Fitting a minibinder along a helix of an Arc family protein

A helical stretch that mixes leucines with charged and small polar side chains poses an awkward chemical problem: a partner has to cover the greasy patches without stranding the polar groups away from water. Here that stretch belongs to an Arc family DNA-binding protein from Pectobacterium, and the partner is a 67-residue minibinder with two helices. Every structure and binding effect below is computed by a predictive model, not measured.

Target sequence: MGTKRNPQFNVRIPPELKEKVVTLAERNKRSVNAEIVAALELVCRKAFGEIIEHDAGVEIVLNEHESKLLESSIETLKKVSETEKKLDELMAELKKLNSERGQ

Starting binder: SVDEIRSTLMGILRRATRRFIAKLLEAERIESEDESMELISEAEEEALSTAEEGVETADELVEEAAN

Each design makes one or two replacements in the parent sequence, meaning the best binder so far, and is judged against it.

Binder L61 rests against target L94, while S49 has no steady contact. What would you expect S49→N + L61→A to do to binding?

Prediction: Probably weaken it. The binder can no longer be placed reliably. Shortening L61 may uncover target L94, though either replacement could be responsible.

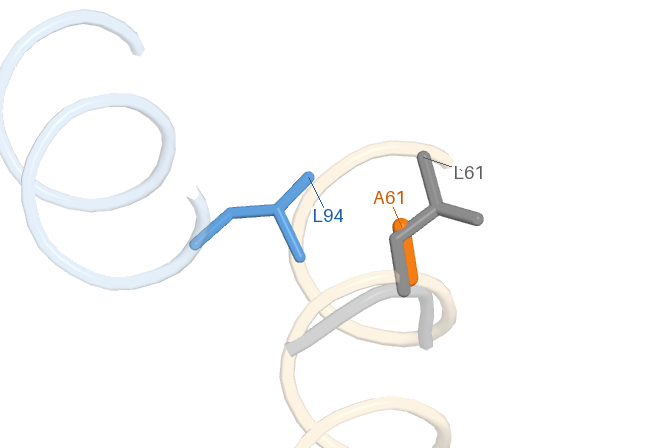
L61→A beside target L94, with the old side chain gray, the new one orange and target residues blue. Each close-up shows one of several predicted models, with close polar atoms joined by dashes; the text counts only contacts that most of the models share.

Binder A65 touches target L97 and makes a backbone hydrogen bond to R101. Does A65→E improve, impair or maintain binding?

Prediction: Likely impairs. No convincing bound arrangement emerges. A charged carboxylate may sit poorly against the target's leucine, even with an arginine nearby.

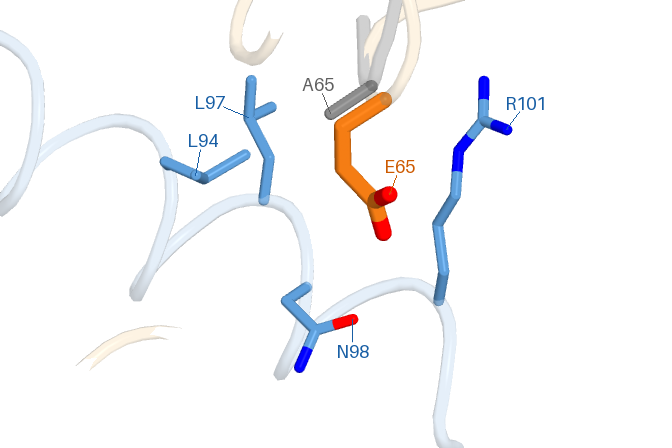
A65→E with target L94, L97, N98 and R101.

Binder L48 lies against target K79, and A65 against target L97. Does L48→F + A65→S bind better than the parent sequence?

Prediction: No, binding declines. The complex becomes uncertain. Either a bulky ring or a hydroxyl beside leucine could be the cause.

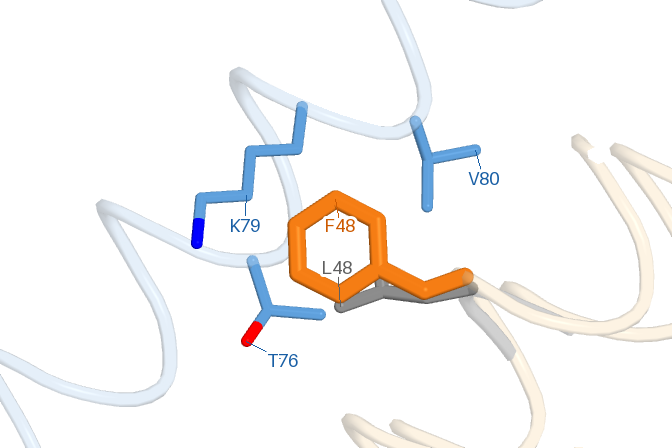
L48→F, overlaid on the parent's pose, with target T76, K79 and V80.

Binder N67, at the chain's tip, only grazes target R101. What should N67→A do to binding?

Prediction: Probably nothing. Alanine finds no lasting contact, suggesting that this position contributes little. The parent sequence stays.

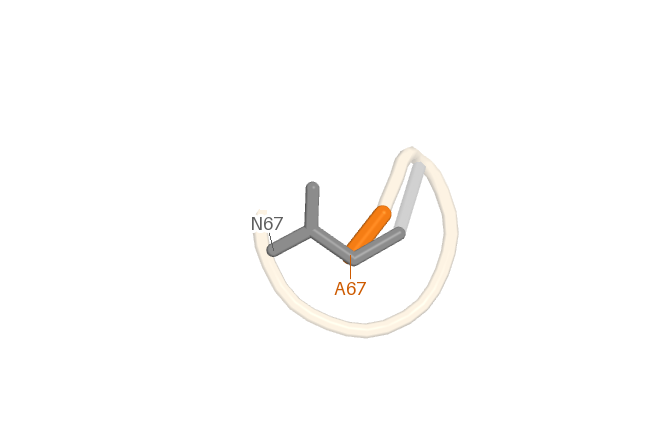
N67→A, with the old binder overlaid on the new pose and no target residue close enough to draw.

Binder F20 covers target S73, T76 and L77, while G54 just reaches target L87. Will F20→Y + G54→F improve, impair or maintain binding?

Prediction: Likely impairs. There is no dependable structure to inspect. Burying a hydroxyl could be costly, as could forcing a ring into a glycine's space.

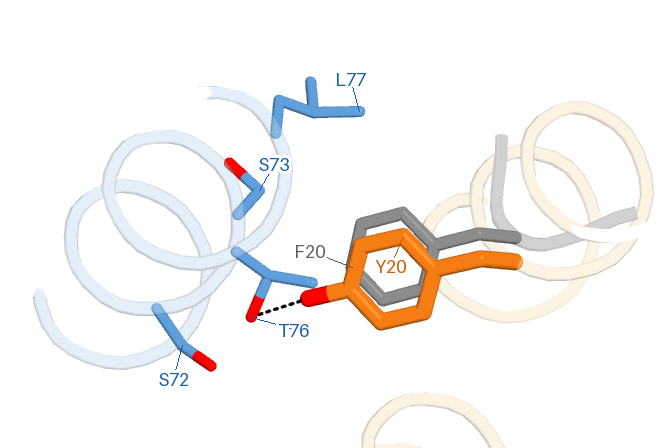
F20→Y with target S72, S73, T76 and L77.

Binder E44 hydrogen-bonds to target S72 and leans on T76. Does the E44→D version bind better?

Prediction: No, binding declines. Its placement becomes unclear. Aspartate keeps the charge but is a carbon shorter, so reach probably matters here.

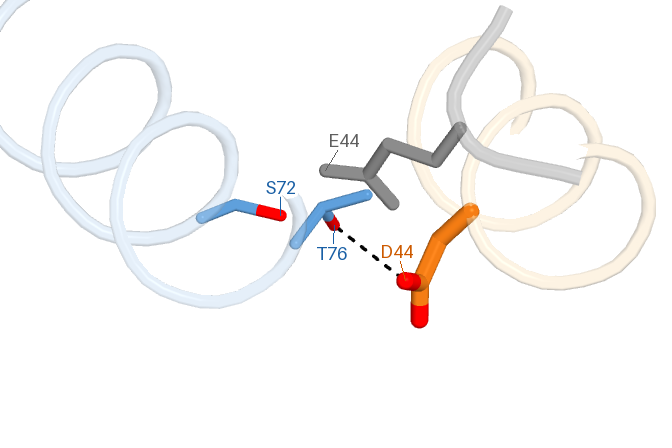
E44→D with target S72 and T76.

Binder A58 meets target L90, while R29 has no regular partner on the target. How would R29→S + A58→V affect binding?

Prediction: Probably weaken it. No clear binding mode results. Valine may crowd the target's leucine, and both new residues favor helices less than those they replace.

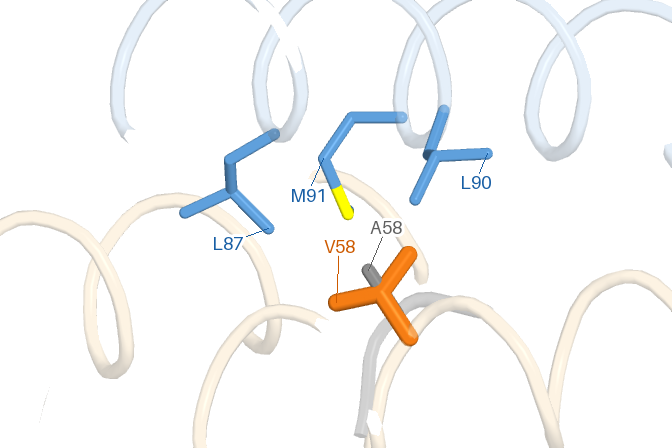
A58→V with target L87, L90 and M91.

Binder L13, in the first helix, contacts target E84 and L87. Does L13→I improve, impair or maintain binding?

Prediction: Likely improves. Isoleucine keeps the contact with target E84 but loses L87, so the contacts alone do not explain the gain. I13 enters the parent sequence.

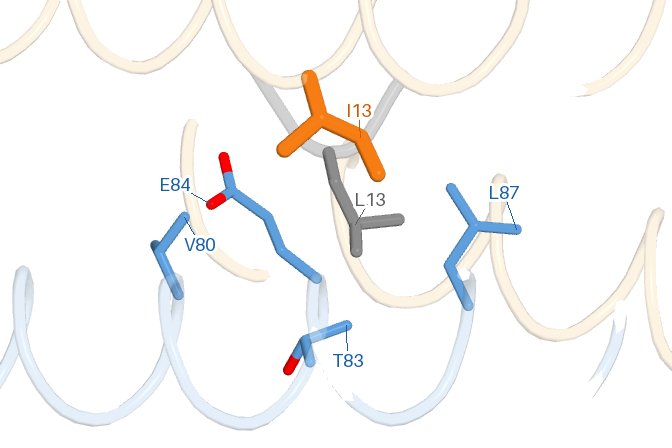
L13→I with target V80, T83, E84 and L87.

Binder A51 sits against target T83, and V55 against target T83, K86 and L87. Does A51→R + V55→I bind better than the parent sequence?

Prediction: No, binding declines sharply. The chains have no trustworthy fit. Both replacements add bulk around target T83, where room may be scarce.

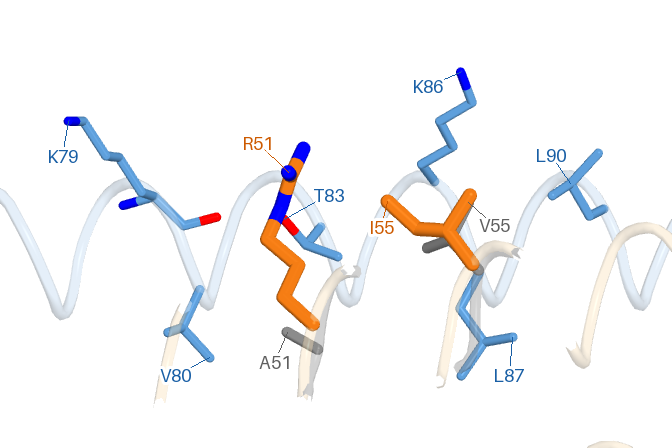
A51→R + V55→I, overlaid on the parent's pose, near target T83, K86 and L87.

Binder A66 brushes target L97. What would you expect from A66→E?

Prediction: Probably weaker binding. Glutamate rests on target L97 and makes a backbone hydrogen bond to R101, but it also approaches target E93. Repulsion between the two acids plausibly outweighs the added contact.

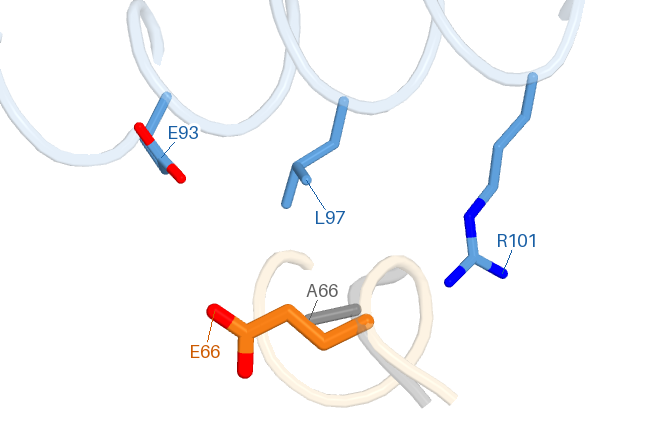
A66→E with target E93, L97 and R101.

Binder L24 touches target S73, and D59 skims target L90. Will L24→F + D59→K improve, impair or maintain binding?

Prediction: Likely improves. The ring spans target L69, L70 and S73, and the lysine settles against target L90, although binder I5 loses target M91. Better coverage of the leucines may explain the gain. Both replacements carry forward, their separate shares unknown.

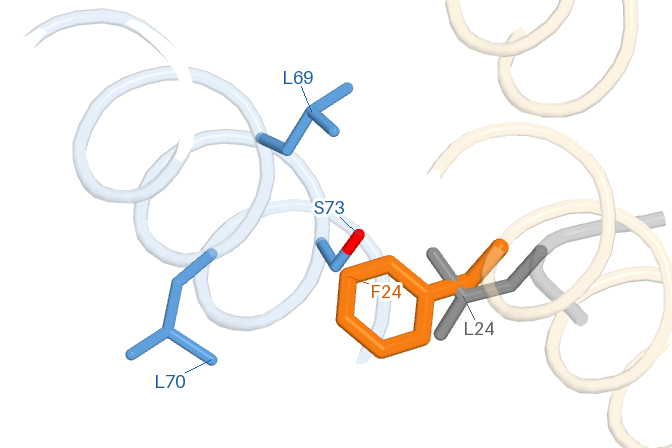
L24→F with target L69, L70 and S73.

Binder F24 now covers target L69, L70 and S73, and binder I40 also meets L69. Does F24→Y + I40→L bind better?

Prediction: Yes, binding improves. Both positions keep the same neighbors, leaving the reason unclear, though a subtler fit around target L69 is possible. Both join the parent sequence.

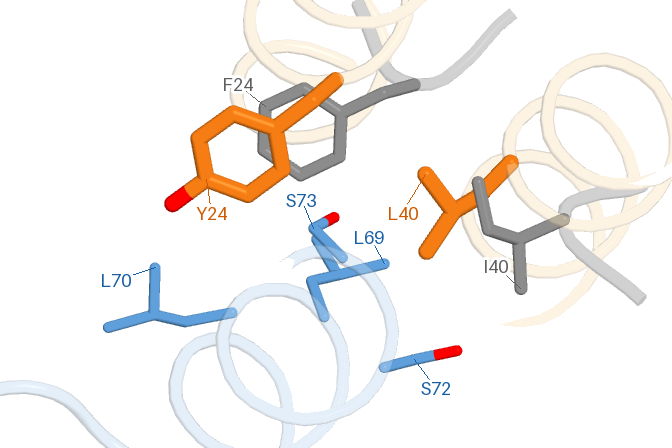
F24→Y + I40→L with target L69, L70, S72 and S73.

Binder E28 makes only glancing contact with target L69. What should E28→N do to binding?

Prediction: Probably nothing. Asparagine stays at the fringe of target E66 and L69, so the charge seems dispensable. The parent sequence keeps E28.

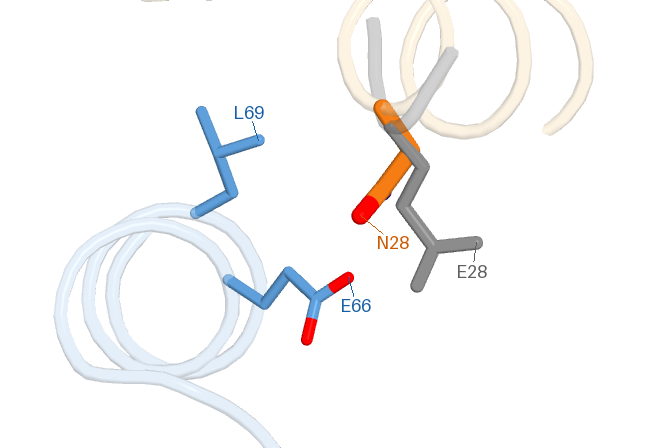
E28→N with target E66 and L69.

Binder Y24 lies across target L69, L70 and S73, while A47 hardly reaches target V80. Does Y24→F + A47→V improve, impair or maintain binding?

Prediction: Likely maintains. Phenylalanine covers the same patch and valine now meets target V80. The tyrosine hydroxyl may matter little, unless the two effects cancel. Neither replacement is kept.

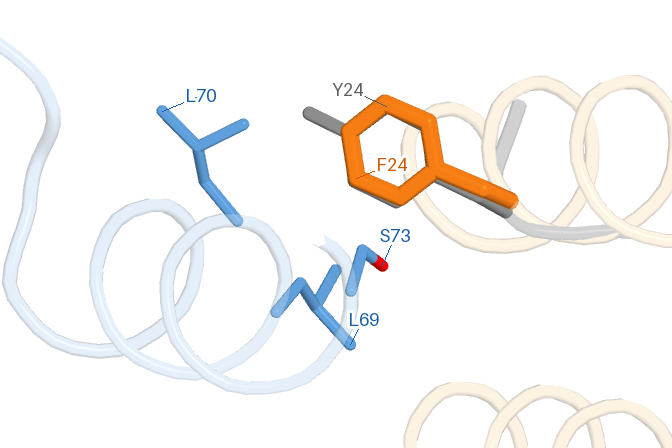
Y24→F with target L69, L70 and S73.

Binder L40 contacts target L69, and V55 nestles among target T83, K86 and L87. Does L40→A + V55→A bind better than the parent sequence?

Prediction: No, binding declines steeply. Both alanines only skim the target. Binder E52 gains a hydrogen bond to target T83, but binder E44 loses one to target T76, and binder V2 and K59 lose target M91 and L90 respectively. Removing nonpolar bulk seems to loosen the fit along its length.

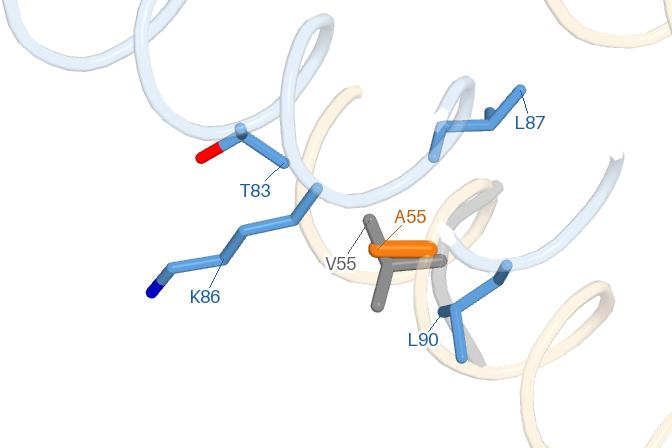
V55→A with target T83, K86, L87 and L90.

With binder Y24 over target L69, L70 and S73, and binder V55 at target T83, K86 and L87, what would Y24→M + V55→W do to binding?

Prediction: Probably weaken it. Methionine retains only target S73, tryptophan trades target L87 for L90, and binder A51 picks up target V80. Uncovered leucines may be the cost, though tryptophan could also be too large.

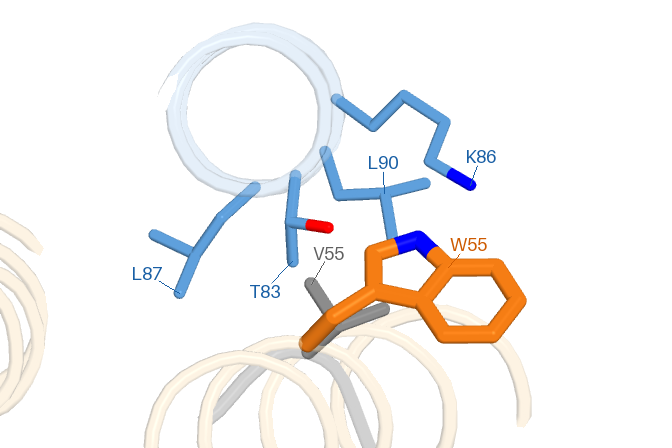
V55→W with target T83, K86, L87 and L90.

Binder R6 forms a salt bridge with target D88 and lies along M91, while binder A51 faces target T83. Will R6→Y + A51→I improve, impair or maintain binding?

Prediction: Likely impairs, and heavily. Tyrosine keeps target M91 but offers D88 only a hydrogen bond, and isoleucine touches target V80 and T83. Binder V2 and V55 lose target M91 and L87 respectively. The missing charge pair, crowding at position 51, or both may be responsible.

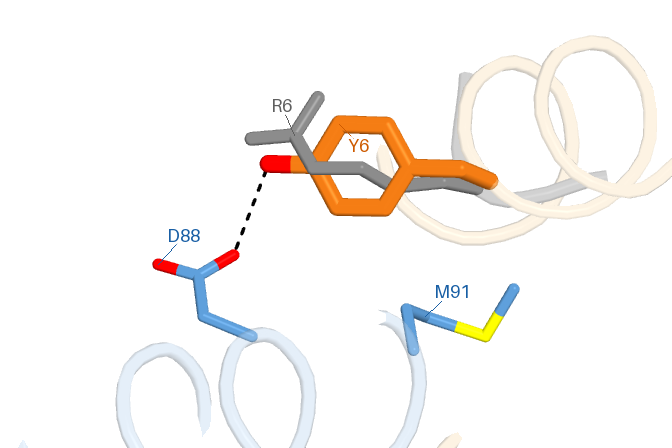
R6→Y with target D88 and M91.

Binder F20 spreads over target S73, T76 and L77, and binder A51 abuts target T83. Does F20→S + A51→Y bind better?

Prediction: No, binding declines greatly. The binder's position is left unresolved. Serine probably cannot fill the ring's place, while tyrosine may overfill the alanine's.

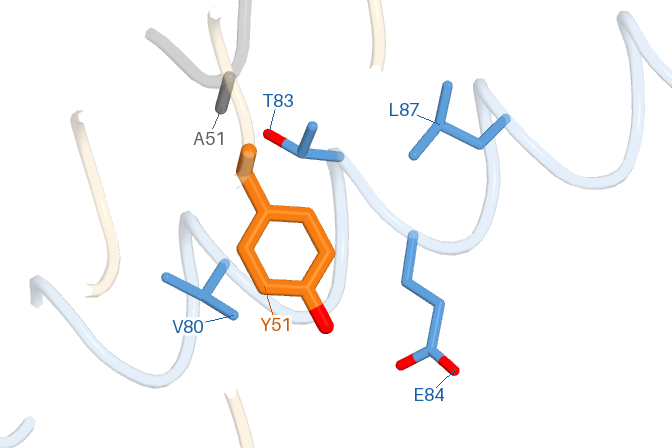
A51→Y with target V80, T83, E84 and L87.

The best design overall carries L13→I + L24→Y + I40→L + D59→K. It has a confidently modelled interface and is predicted to bind far better than the start.

Final binder: SVDEIRSTLMGIIRRATRRFIAKYLEAERIESEDESMELLSEAEEEALSTAEEGVETAKELVEEAAN

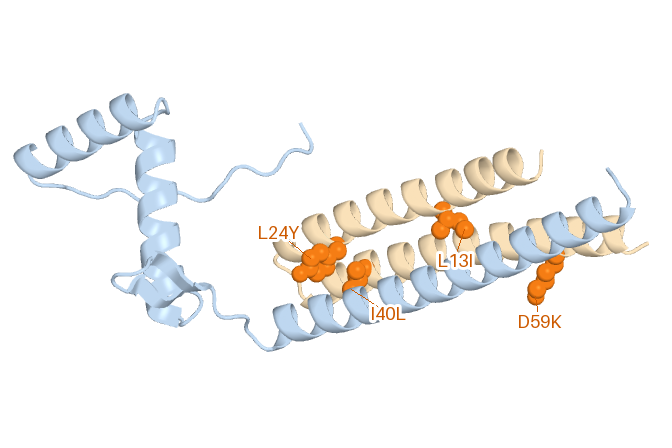
The final complex, with the target pale blue, the binder pale orange and side chains that differ from the start as orange spheres.

The predictions favor a long nonpolar seam with side chains sized to each spot. At one end, that means aromatic rings at binder positions 20 and 24, covering target L69, L70 and L77, with binder L40 alongside. Position 24 appears to accept phenylalanine or tyrosine. In the middle, they favor isoleucine over leucine at 13, valine at 55 and alanines at 51 and 58, with binder K59 against target L90. Binder V2, L61, V62 and A65 continue the seam over target L94 and L97. Polar groups complete it: binder R6 and D3 pair with target D88 and K95, and binder E44 reaches target S72 and T76.

Single replacements argue against shortening binder E44 or placing glutamate at 65 or 66. The predictions also disfavor enlarging binder A51, resizing V55, or giving up R6 or either ring, although those warnings come from paired replacements and cannot be pinned on one position.